A glutamate, set in a helix beside a patch of nonpolar side chains, is the most distinctive residue of the site studied here. The target is the DUF4258 domain-containing protein of Thermofilum adornatum, possibly a single domain of it, and the binder is a nanobody (VHH). All structures and binding effects described below are predicted by computation, and none has been measured.

Target sequence: MIKKKLVFTKHAREAIVKRELDAESILNAILAPDELFWDRRSGCMVAIKKDDLALIVVYEVTNEKFRVVTAFKSSKLVKLIRSKLSKGFWVKIQ

Starting nanobody sequence: QVQLVESGGGLVQAGGSLRLSCAASGFTVYLYNMHWYRQAPGKEREWVAAIEAGRGRTHYADSVKGRFTISRDNAKNTVYLQMNSLKPEDTAVYYCNVLIRIGIGIYNVYWGQGTQVTVSS

Predicted structure:
């Protein structure tokens, strides 16, 4: 039985409450993203899970844990991705 | 301490049924959101179903709605996945999962060993 920790920063915890998100949905986005990016500025991973609204999870990963920095939903996913790619902020990870 | 043990997998013909069990120890299933995931060869792990702590509201992935039912037996501390109208696409290793909060913003993520489901045409 392999376990890894899911850890939320203070900012991420506040975002989860304000935006009515849950830890299990965030874990699912990390484990099975529809799209995955690396943010060149912060060094974080950016996982995107598409649904009625896209769930975007910004996190760090180590051998022992996923550390969630923030999470939010977006109705303008195509525009968001295009903007981040055009500015060179995000690098697509297959 | 915390353990999840899946069972009930096997080989079944398309259209058939199976019931999976997840026997839990080290925590009380009634008090936690419990999940089933699956992973087919060469694919990422996929969420299948959940049952909420307490009242037991259930949730399903679109691919299994109407065919699968998650339930639990609190006296046996066990979660079930009833799988009906099985398709070859349901072939996967099925995993039971729980997130257990161990501190402010800190969760342990537990998995069972998995149980193989193979649906033949």
């Amino acid at each position: 039985m392999i376990k890894k920790k899911l850890v939320f920063t203070k900012h991420a915890r506040e975002a989860i409450v304000k935006r009515e998100l849950d830890a299990e949905s965030i874990l699912n986005a990390i484990l099975a993203p529809d799209e995955l990016f690396w943010d060149r500025r912060s060094g974080c991973m950016v996982a995107i899970k598409k649904d009625d609204l896209a769930l975007i999870v910004v996190y760090e990963v180590t051998n022992e844990k996923f550390r969630v920095v923030t999470a939010f939903k977006s109705s303008k996913l195509v525009k968001l991705i295009r903007s981040k790619l055009s500015k060179g902020f995000w690098v697509k990870i297959q | 301490q915390v353990q999840l043990v899946e069972s009930g997998g096997g080989l079944v013909q398309a259209g058939g049924s199976l019931r999976l069990s997840c026997a839990a120890s080290g925590f009380t299933v009634y008090l936690y959101n419990m999940h089933w995931y699956r992973q087919a060869p060469g694919k990422e792990r996929e969420w299948v179903a959940a049952i909420e702590a307490g009242r037991g509201r259930t949730h399903y992935a679109d691919s299994v709605k109407g065919r699968f039912t998650i339930s639990r037996d609190n006296a046996k501390n066990t979660v079930y996945l009833q799988m009906n109208s099985l398709k070859p696409e349901d072939t996967a290793v099925y995993y039971c999962n729980v997130l257990i909060r161990i501190g402010i913003g800190i969760y342990n993520v537990y998995w069972g060993q998995g149980t193989q489901v193979t649906v033949s045409s």

Residues are numbered sequentially along each chain, not by an antibody scheme. In the starting model, the binder's CDR3 runs along a target strand, with backbone hydrogen bonds from Gly105 and Tyr107 to target Phe8 and Leu6. The helical glutamate, target Glu24, meets Asn33 and His35 of the binder's CDR1, while framework residues Tyr37 and Trp111 rest on target Leu31. Each variant is built on the best design so far and compared with it.

The first variant carries L99V in CDR3, where the leucine lies against Ala23, Glu24 and Leu27 of the target helix. By the score it is far inferior to the starting design. No reliable binding pose emerges. Valine is shorter and branches closer to the backbone, so it probably cannot reach the surface that leucine covers.

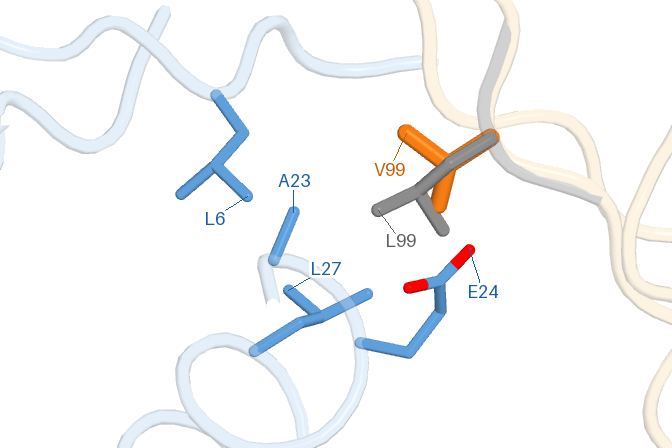
L99V overlaid on the earlier pose, with the old side chain in gray, the new one in orange and target Leu6, Ala23, Glu24 and Leu27 in blue. These views use one predicted model apiece and draw its polar contacts as dashes; the text counts only contacts that most of the models share.

A53R replaces a CDR2 alanine that has no persistent contact with the target. This variant is superior by the score and becomes the best design so far. The arginine makes no lasting contact either, so the contacts do not explain the gain.

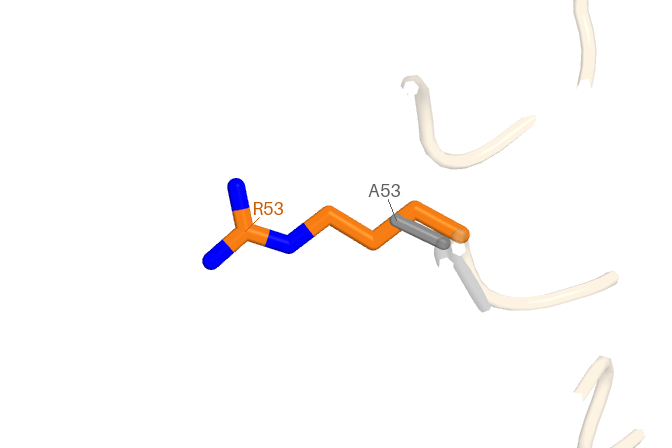
A53R, with no target residue near enough to be drawn.

The next variant combines R57G in CDR2 with R101K and V109I in CDR3. Neither arginine engages the target consistently, whereas Val109 forms a backbone hydrogen bond with target Lys4 and touches Lys4 and Leu27. The result is far superior by the score, and all three substitutions are carried forward. Gly57 and Lys101 also lack steady contacts, but Ile109 keeps those of the valine and adds target Lys5, Leu6 and Phe66.

Elsewhere, binder His35 goes from packing against target Glu24 to hydrogen bonding with it, as binder Asn33 gives up its own bond to that residue. Binder Tyr37 gains a hydrogen bond to target Asn28, binder Glu44 reaches target Gln94, and binder Ile106 leaves target Val7. Fuller packing of the nonpolar space between strand and helix is a plausible source of the gain, although the three substitutions cannot be credited separately.

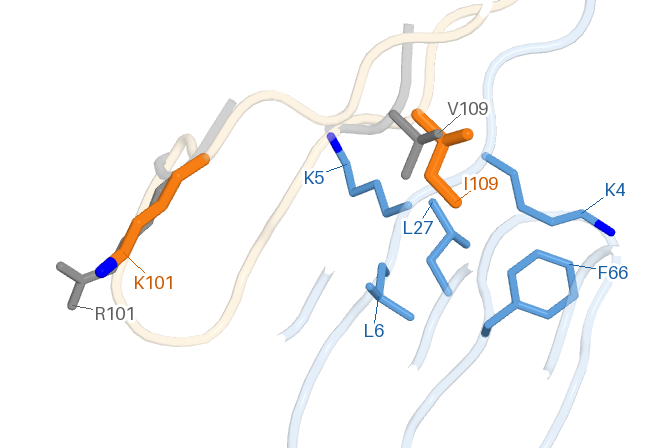
V109I and R101K, shown with target Lys4, Lys5, Leu6, Leu27 and Phe66.

I109T puts a threonine in place of the isoleucine that now spans target Lys4, Lys5, Leu6, Leu27 and Phe66. The score places it far below the best design so far. Thr109 hydrogen bonds to the backbone of target Lys4 but packs only against Leu27. The bond to target Glu24 passes from binder His35 back to Asn33, and binder Arg45 loses a hydrogen bond to the backbone of target Leu31. A smaller side chain bearing a hydroxyl appears to be a poor match for this largely nonpolar pocket.

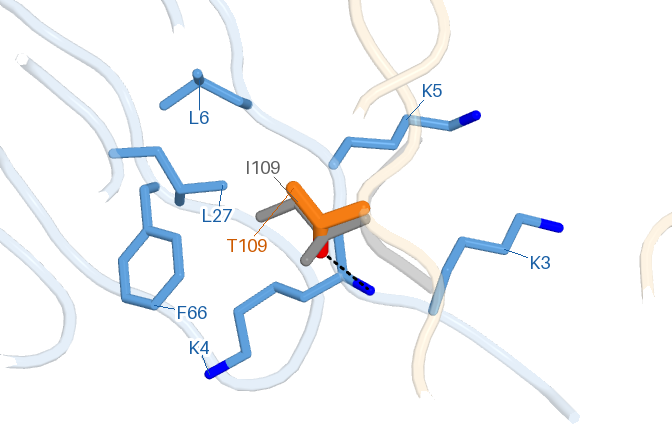
I109T among target Lys3, Lys4, Lys5, Leu6, Leu27 and Phe66.

L99E introduces an acid where the binder's leucine, in the current model, touches target Leu6 as well as Ala23, Glu24 and Leu27. The variant is far inferior by the score, and the prediction does not settle on a pose. In the original arrangement, the carboxylate would sit among nonpolar groups and close to the like charge of target Glu24, both of which are likely to be unfavorable.

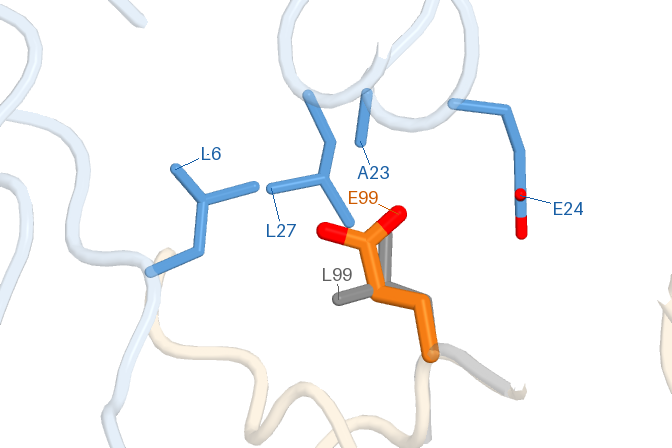
L99E superimposed on the earlier pose, beside target Leu6, Ala23, Glu24 and Leu27.

Three CDR3 substitutions, N97Y, Y107K and I109S, are then made together. Asn97 only grazes target Leu27 and Leu31. Tyr107 pairs its backbone with target Leu6 and lays its ring against Leu6, Phe8 and Ala23, while Ile109 occupies the neighboring pocket. By the score, the combination is far inferior. It yields no dependable pose. Replacing two large packing residues with a charged and a small polar one probably removes much of the hydrophobic contact, but the share of each substitution, including N97Y, is unknown.

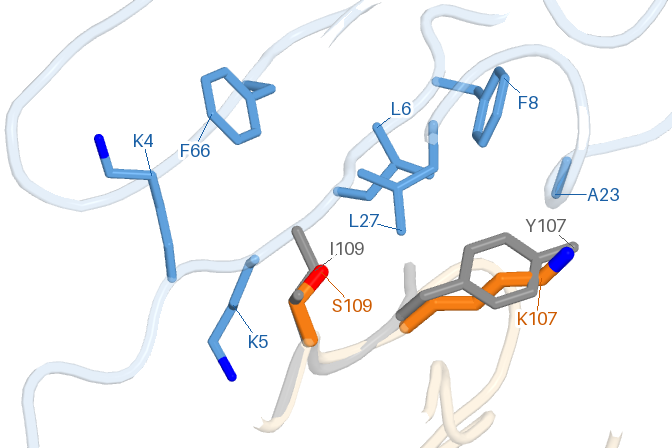
I109S and Y107K placed on the earlier pose, with target Lys4, Leu6, Phe8, Ala23, Leu27 and Phe66 among the residues drawn.

With L99W, a bulky aromatic group replaces the leucine that contacts target Leu6, Ala23, Glu24 and Leu27. This too is far inferior by the score. The nanobody is modelled in a different pose, with Trp99 against target Leu36, Met45, Tyr59, Val61 and Ile93. The relocation suggests that the indole does not fit the original site, and the new hydrophobic contacts do not compensate.

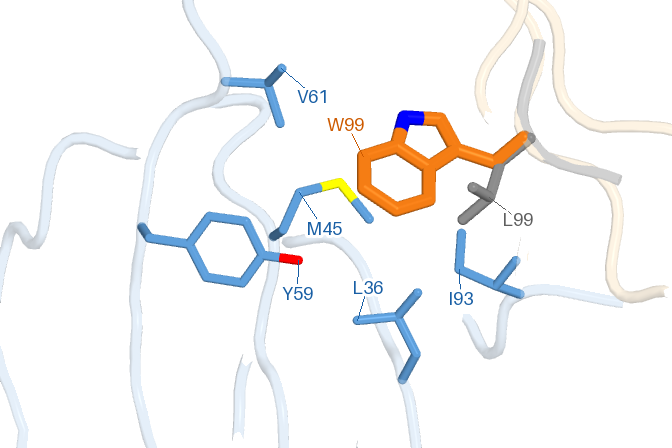
L99W with target Leu36, Met45, Tyr59, Val61 and Ile93, the earlier binder being overlaid on the variant's pose.

Y110E changes a CDR3 tyrosine that rests on Met1 and Lys3 at the target's N-terminus. The variant proves superior by the score and takes over as the best design so far. Glu110 forms a salt bridge with target Lys3, and binder Tyr95 and Trp111 now contact Met1. An acid is a natural partner for this stretch of three consecutive lysines, and the gain probably reflects that charge pairing, with the methionine still covered by other residues.

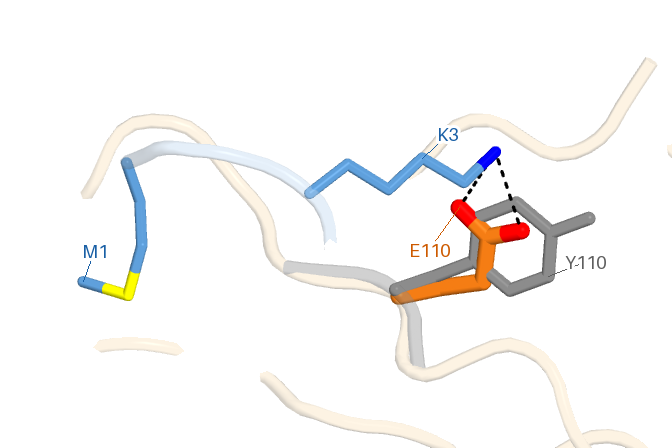
Y110E next to target Met1 and Lys3.

In I104Y, the CDR3 isoleucine that leans on target Arg13 becomes a tyrosine. The score is essentially unchanged, and Ile104 is retained. The tyrosine lies against the same arginine and finds no further partner, which suggests that the ring offers nothing beyond what isoleucine provides.

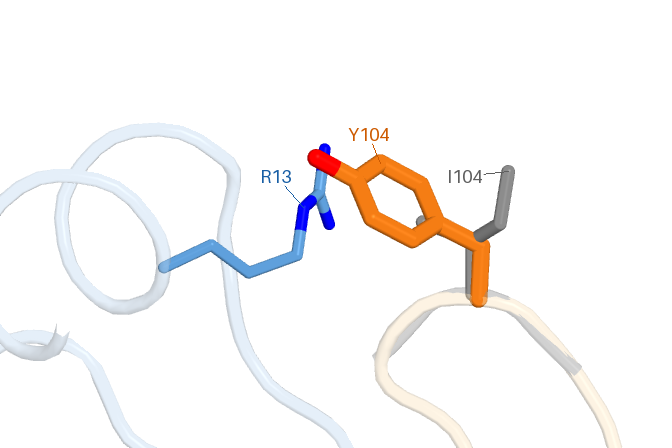
I104Y beside target Arg13.

L99Y places a phenolic ring at the position where leucine meets target Leu6, Ala23, Glu24 and Leu27. It is far inferior to the best design so far by the score, and no convincing pose is found. Taken with the valine, glutamate and tryptophan variants, this points to a site that selects for the length and shape of leucine as well as its nonpolar character.

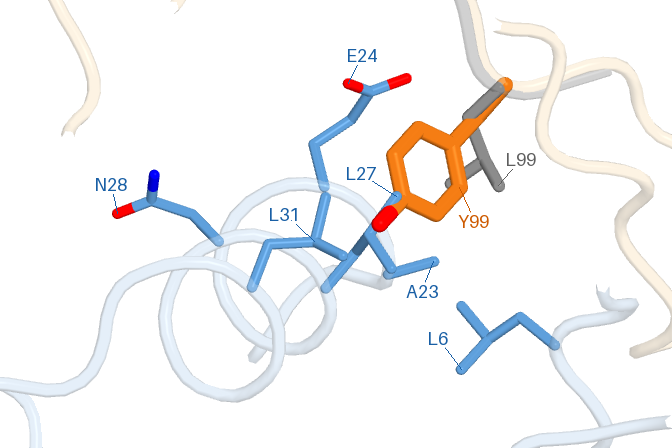
L99Y overlaid on the earlier pose, with target Leu6, Ala23, Glu24, Leu27, Asn28 and Leu31.

Another variant joins I104R, G105K and Y107L. Ile104 touches target Arg13, Gly105 shares a backbone hydrogen bond with target Phe8, and Tyr107 bonds to the backbone of target Leu6 while covering Leu6, Phe8 and Ala23. The score rates this set far inferior. The complex has no well-defined pose. Two added positive charges near target Arg13, a side chain at the former glycine and the loss of the aromatic ring could each disturb the strand pairing, and this variant does not distinguish among them.

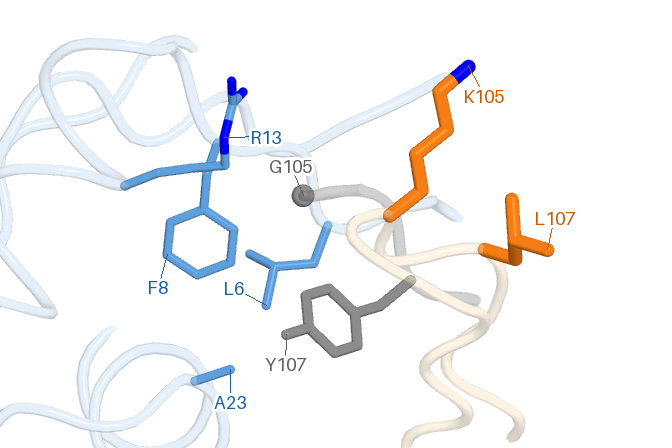
Y107L and G105K mapped onto the earlier pose, near target Leu6, Phe8, Arg13 and Ala23.

I104V shortens the binder side chain that contacts target Arg13. By the score it is on a par with the best design so far, which stays as it is. Valine maintains the contact, as tyrosine does, so this position seems to accept uncharged side chains of quite different sizes.

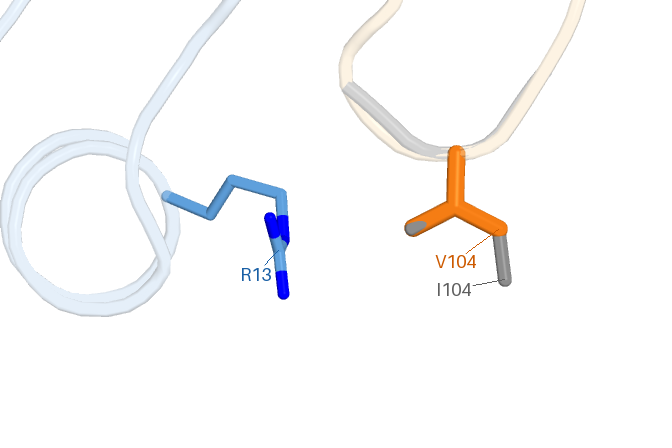
I104V and target Arg13.

I109R substitutes arginine for the isoleucine nestled against target Lys4, Lys5, Leu6, Leu27 and Phe66. The outcome is far inferior by the score, with no trustworthy pose. A long cationic side chain presumably suits neither the nonpolar pocket nor the target lysines that border it.

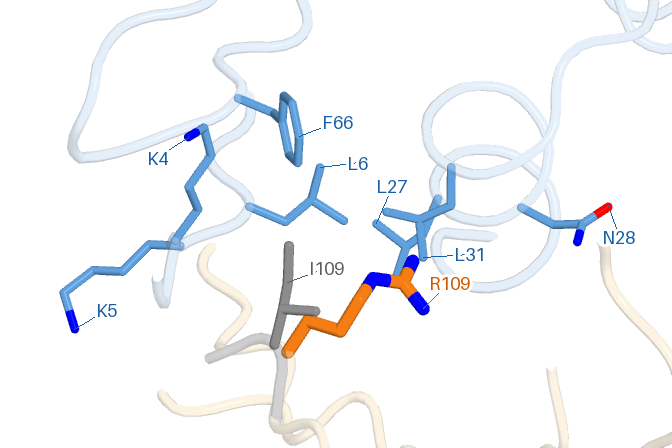
I109R set on the earlier pose, with target Lys4, Lys5, Leu6, Leu27, Asn28, Leu31 and Phe66.

I109T is now made in the design containing Glu110, where Ile109 has the same set of contacts. Once more the variant is far inferior by the score. Threonine again bonds to the backbone of target Lys4 and packs only on Leu27, so the neighboring acid apparently cannot make up for the lost packing.

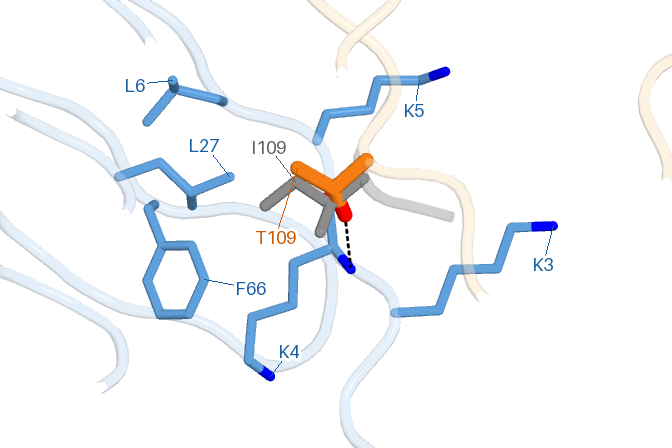
I109T with target Lys3, Lys4, Lys5, Leu6, Leu27 and Phe66.

N33S alters the CDR1 asparagine that sits against target Glu24. The score shows little difference, and the substitution is not adopted. Serine makes only marginal contact with the glutamate. Position 33 therefore seems to contribute little in this design, perhaps because binder His35 supplies the hydrogen bond.

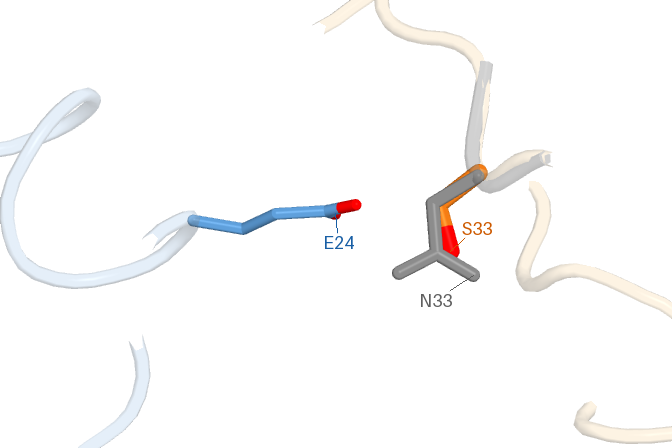
N33S near target Glu24.

I104P, I109V and E110Y are applied together, affecting the binder's contact with target Arg13, its packing in the pocket by Leu6, Leu27 and Phe66, and its salt bridge to Lys3. This variant is far inferior by the score. No pose is predicted with confidence. Two of the substitutions restore starting residues, presumably giving up packing and charge pairing, while proline may distort the backbone beside binder Gly105. Their individual effects are not resolved.

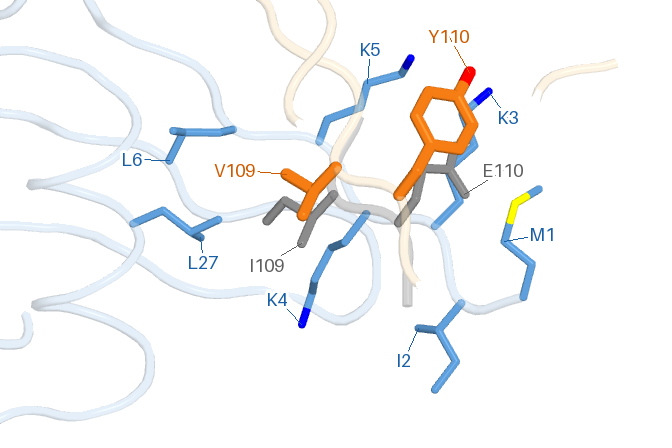
I109V and E110Y, with target Met1, Lys3, Lys4, Lys5, Leu6 and Leu27 among the residues shown.

The best design overall carries A53R, R57G, R101K, V109I and Y110E. It is far superior to the starting design by the score, and its interface is predicted with confidence.

Final nanobody sequence: QVQLVESGGGLVQAGGSLRLSCAASGFTVYLYNMHWYRQAPGKEREWVAAIERGRGGTHYADSVKGRFTISRDNAKNTVYLQMNSLKPEDTAVYYCNVLIKIGIGIYNIEWGQGTQVTVSS

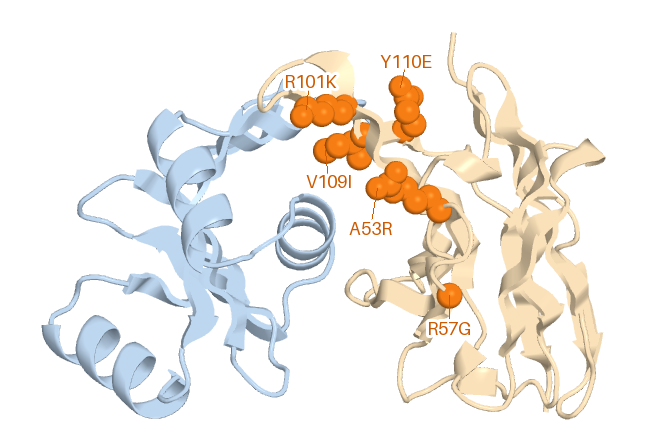
The final complex, with the target in pale blue, the binder in pale orange and the side chains that differ from the start as orange spheres.

For this target, the predictions favor a CDR3 that pairs with the N-terminal strand, through backbone hydrogen bonds from binder Gly105, Tyr107 and Ile109 to target Phe8, Leu6 and Lys4, and fills the nonpolar surface between that strand and the helix. Leucine is preferred at binder position 99 and isoleucine at 109, both against target Leu6 and Leu27, with an acid at 110 to meet target Lys3. Gly105 and Tyr107 appear worth keeping, although they are changed only in combination with other residues. Around this core, binder His35, Tyr37 and Asn108 are modelled in hydrogen bonds to target Glu24, Asn28 and Lys5, but none of the three is varied.

Binder position 104 tolerates isoleucine, valine or tyrosine, and position 33 accepts asparagine or serine. Arg53 is favored for reasons the contacts do not reveal. The changes to avoid for predicted binding are shorter, aromatic or acidic side chains at position 99, and polar or positively charged ones at position 109.